# A nanobody against an acyl dehydratase

An isoleucine in a surface loop of an acyl dehydratase from Alphaproteobacteria lay at the heart of this site, touched by side chains from all three complementarity-determining regions (CDRs) of a nanobody. The structures and binding effects described here were not measured, and are best read as a prediction model's plausible estimates.

Target: MITFDDFRPGHIFGTAPVTLDDALFGKWTALFPDDAACAPDMPEGMIAVLVMNAYMELIAPRPPGNVHAGQTFALERLPKLGETVNTTITCTGKELRKGRRWLTLETRSHDDADNFLFSGEMRLIWAA

Starting nanobody: QVQLQESGGGLVQPGGSLRLSCAASGYTTGYLYDNWVRQAPGEGREWVSGIYLYNGRTYYADSVKGRFTIARDNVKNTLYLLMDSLKSDDTAVYYCARQVLPKGSKNPTDYWGQGTQVTVSS

Numbering runs sequentially along each chain, with no antibody scheme, making that isoleucine I12. Each variant was compared with the template, the best design up to that point.

## CDR3 and CDR2 around the target loop

The first substitution, L101I, altered a CDR3 leucine that rested against target I12 and G14. It was predicted to impair binding severely. The nanobody could no longer be placed reliably, so new contacts could not be assigned. Isoleucine branches closer to the backbone than leucine and may have fitted this surface poorly.

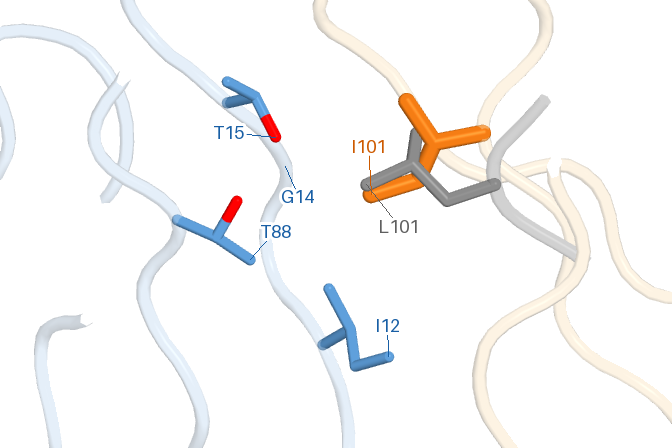
L101I near target I12, G14, T15 and T88, with the old side chain gray, the new one orange and target residues blue. In every panel, a dashed line is a polar contact in that particular model; the discussion ignores those that don't recur across predictions.

N107Y replaced a CDR3 asparagine that only grazed target F13. The variant outperformed the template in silico by a wide margin and took its place. The tyrosine lay against L58 in a target helix, suggesting that its ring covered nonpolar surface beyond the reach of the small, polar asparagine.

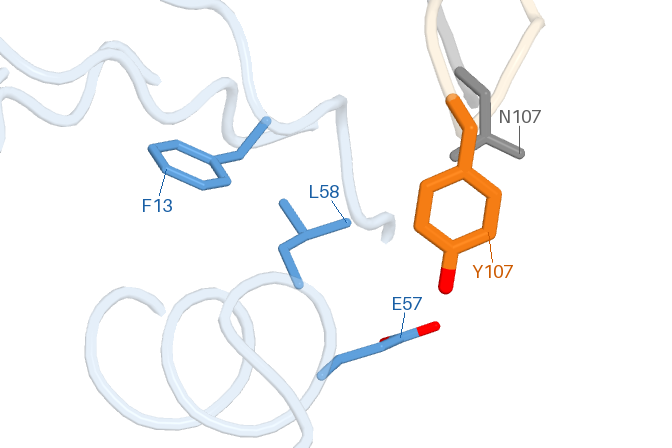
N107Y with target F13, E57 and L58.

In CDR2, Y59H exchanged a tyrosine that lay across target P9, G10 and T92. Predicted binding was greatly impaired. No dependable arrangement of the complex emerged, but the smaller, more polar histidine was presumably a poor partner for the proline ring and exposed glycine backbone.

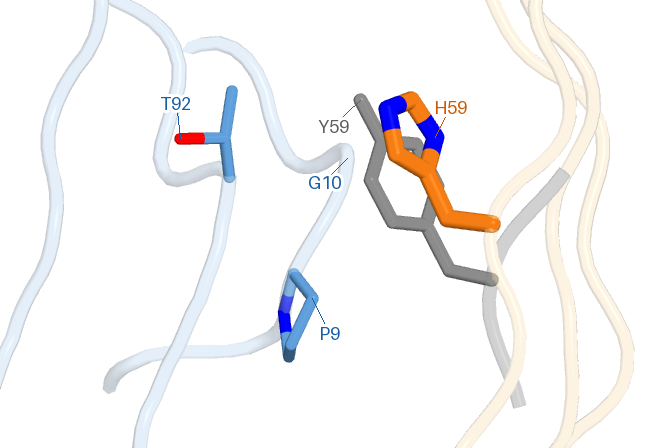
Y59H with target P9, G10 and T92.

L101V shortened the leucine that contacted target I12 and G14. This variant underperformed badly in silico, and its placement on the target was uncertain. Valine and isoleucine both branch at the beta carbon, so their results together suggested a need for leucine's shape as well as its hydrophobicity.

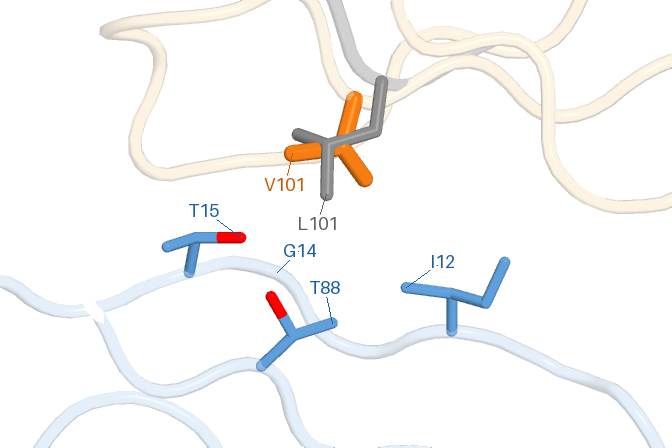
L101V with target I12, G14, T15 and T88.

## CDR1 on the loop and CDR3 at the helix

Y33F removed the hydroxyl from a CDR1 tyrosine that hydrogen-bonded to the backbone of target P9 and lay along G10, H11 and I12. The substitution was predicted to impair binding sharply. Phenylalanine kept the ring contacts but could not form the hydrogen bond, which pointed to the hydroxyl as an important anchor.

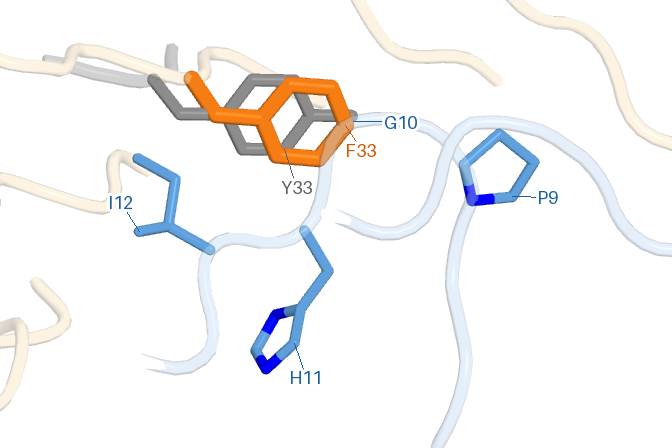
Y33F with target P9, G10, H11 and I12.

K106T changed a CDR3 lysine that leaned on target E57 and L58, formed a salt bridge with E57, and shared a backbone hydrogen bond with T15. The variant underperformed in silico. Only the backbone bond survived, probably because threonine was too short to reach the helix and had no charge to offer the glutamate.

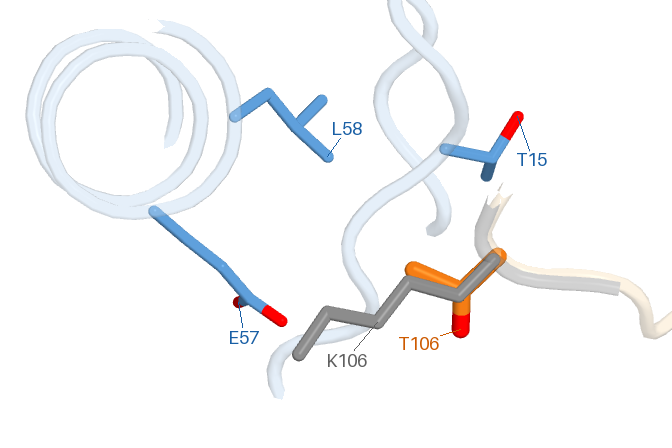
K106T with target T15, E57 and L58.

K106R kept a positive charge where the lysine had met target T15, E57 and L58. It was predicted to impair binding. Arginine preserved the backbone bond and salt bridge, but settled against target P17 instead of lying along E57 and L58. Charge alone therefore seemed insufficient, and the fit of lysine's aliphatic stem probably mattered too.

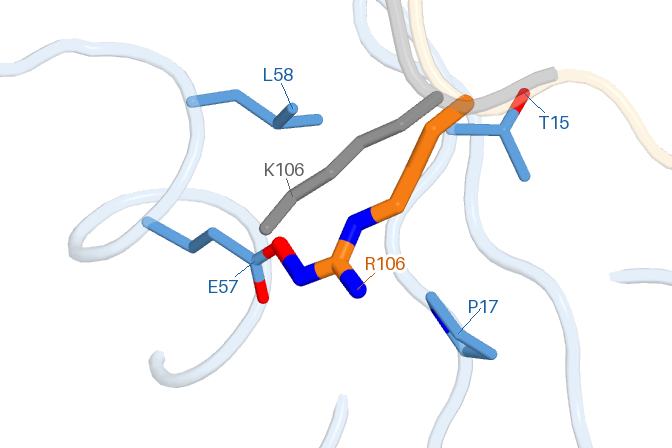
K106R with target T15, P17, E57 and L58.

## The target's proline and glycine

Y59P put proline in place of the CDR2 tyrosine covering target P9, G10 and T92. In silico, the variant greatly underperformed the template. Proline made no lasting contact, and binder Y52 came away from target I12 and T90, although binder Y54 gained a hydrogen bond to target E106. Besides removing the aromatic ring, proline may have distorted the CDR2 backbone.

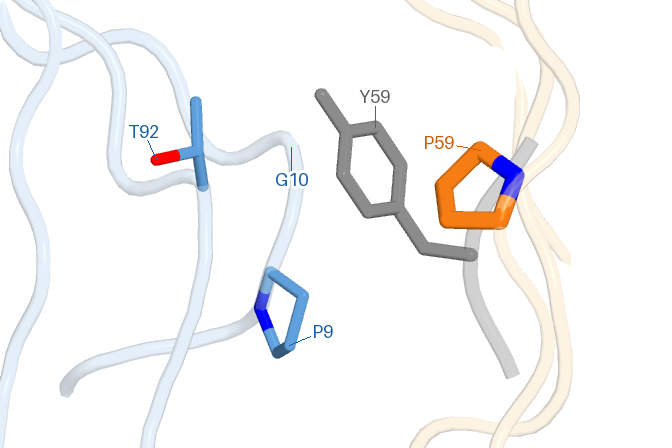
Y59P with target P9, G10 and T92.

Y33T substituted a short hydroxyl-bearing residue for the tyrosine spanning target P9 through I12. A large impairment of binding was predicted. Threonine touched target G10 and I12 and hydrogen-bonded to the G10 backbone, but lost P9 and H11. Elsewhere, binder Y52 gained a hydrogen bond to target T90, while binder K106 lost target L58. A hydroxyl apparently needed tyrosine's reach to be useful here.

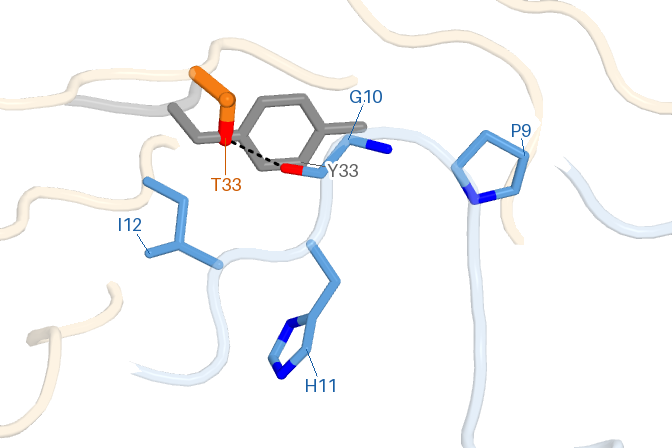
Y33T with target P9, G10, H11 and I12.

Y33H offered a smaller polar ring in place of the tyrosine bonded to target P9. It too underperformed heavily in silico. Like threonine, histidine bonded to the target G10 backbone and contacted G10 and I12. Binder Y52 lost target I12 and binder K106 lost target L58, hinting that the shorter connection shifted the nanobody's seating.

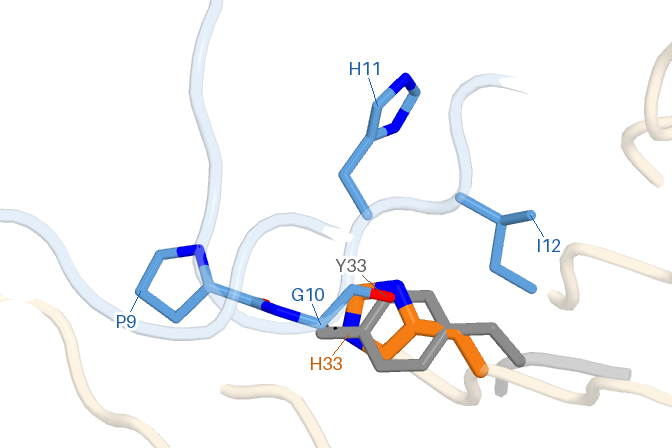
Y33H with target P9, G10, H11 and I12.

With Y33L, an aliphatic side chain replaced the same tyrosine along target P9 through I12. This was predicted to impair binding greatly. Leucine retained only target G10 and I12. Every replacement at this position had lost the bond to P9, the likeliest common cause of their results.

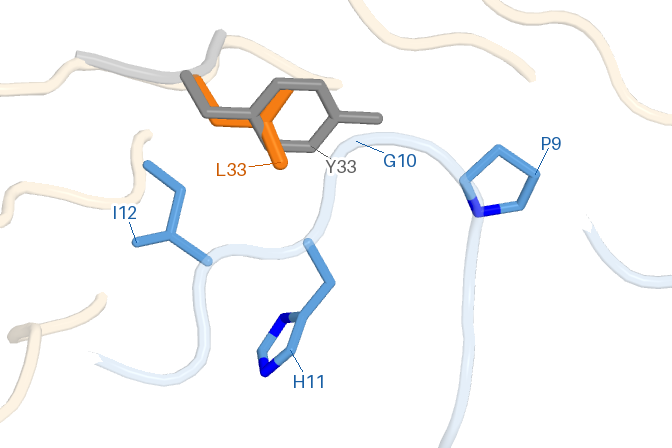
Y33L with target P9, G10, H11 and I12.

## The target strands and the rim of the site

Y52L changed a CDR2 tyrosine lying against target I12 and the strand residue T90. The variant outperformed the template in silico and succeeded it, now carrying N107Y + Y52L. Leucine kept the same partners, and binder Y54 gained a hydrogen bond to target E106. The smaller side chain may have let CDR2 settle more comfortably, though that bond had also appeared with Y59P and was no guarantee of a gain.

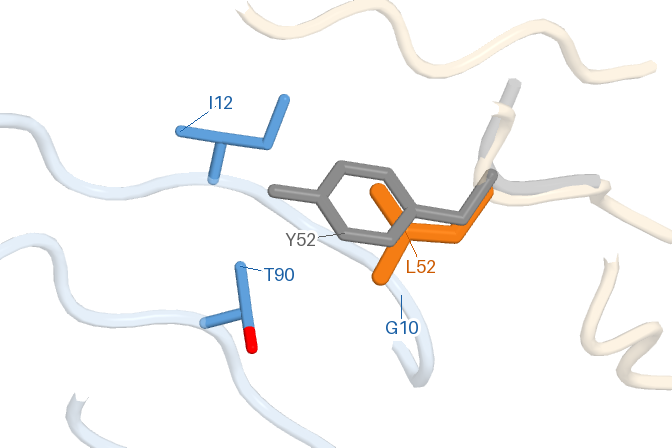
Y52L with target G10, I12 and T90.

In CDR3, S105V replaced a serine in marginal contact with target T15. The substitution was predicted to improve binding and was added to the template. Valine also merely brushed T15, so the contacts did not explain the gain. One possibility was that its branched side chain restrained the loop.

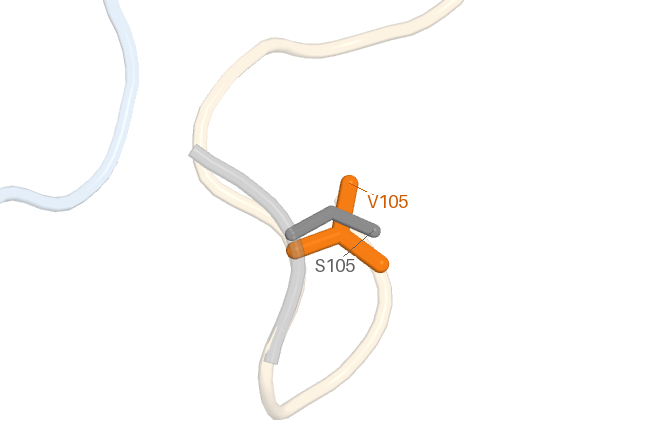
S105V, with no target residue close enough to be drawn.

N35Y enlarged a CDR1 asparagine that lightly touched target R8. Predicted binding was essentially unchanged, and the template kept its asparagine. The tyrosine found no stable partner on the target, so its extra surface presumably went unused.

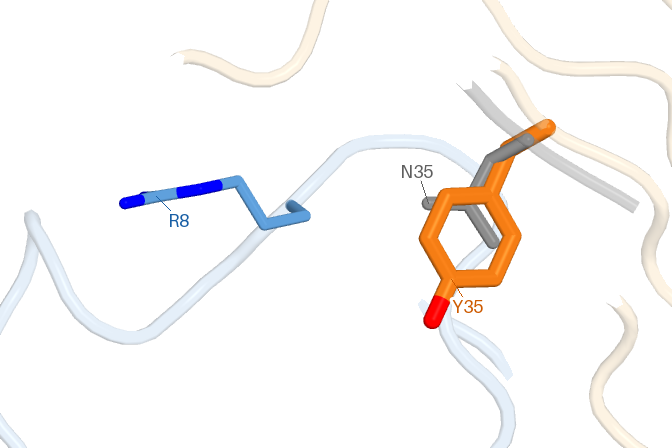
N35Y with target R8.

Y107M exchanged the CDR3 tyrosine resting on target L58 for a flexible methionine. The variant underperformed the template in silico. Methionine only skimmed target F13 and L58, and binder K106 lost its contact with L58. Compared with either methionine or asparagine, the rigid ring seemed better able to cover this part of the helix.

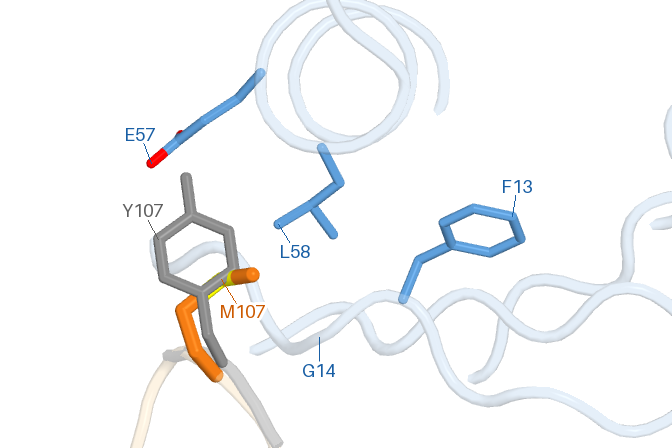
Y107M with target F13, G14, E57 and L58.

## The interface as a whole

The best design combined Y52L + S105V + N107Y. It far outperformed the starting nanobody in silico, and its interface was predicted with confidence.

Final nanobody: QVQLQESGGGLVQPGGSLRLSCAASGYTTGYLYDNWVRQAPGEGREWVSGILLYNGRTYYADSVKGRFTIARDNVKNTLYLLMDSLKSDDTAVYYCARQVLPKGVKYPTDYWGQGTQVTVSS

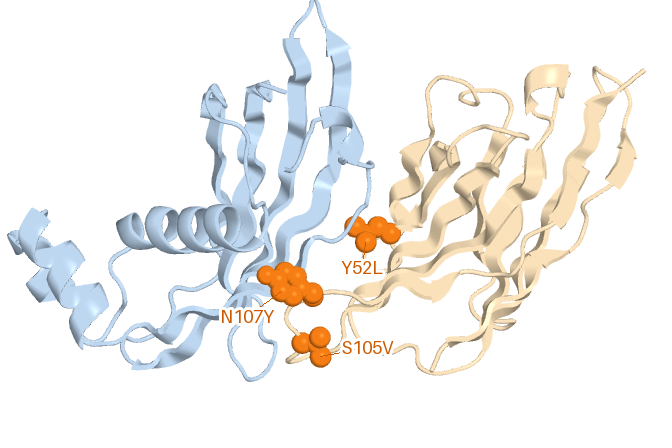
The final complex, with the target pale blue, the nanobody pale orange and the side chains changed by Y52L + S105V + N107Y as orange spheres.

The predictions favored a binder fitted closely around the target loop from P9 to I12. That meant tyrosine at binder position 33 to reach the P9 backbone, tyrosine at 59 to cover P9, G10 and T92, and leucines at 52 and 101 against I12. Binder Q99 hydrogen-bonded to target H11 and the I12 backbone, and framework W47 lay against target R8 and P9, although neither binder position was varied.

At the target helix, the preferred binder residues were lysine at 106, supplying both charge and nonpolar contact, and tyrosine at 107 against L58. Valine was favored over serine at 105 for reasons that remained unclear, while tyrosine at 35 added nothing. The predictions argued against beta branching at 101, histidine or proline at 59, threonine or even arginine at 106, loss of the ring at 107, and any residue at 33 unable to hydrogen-bond to the backbone of target P9.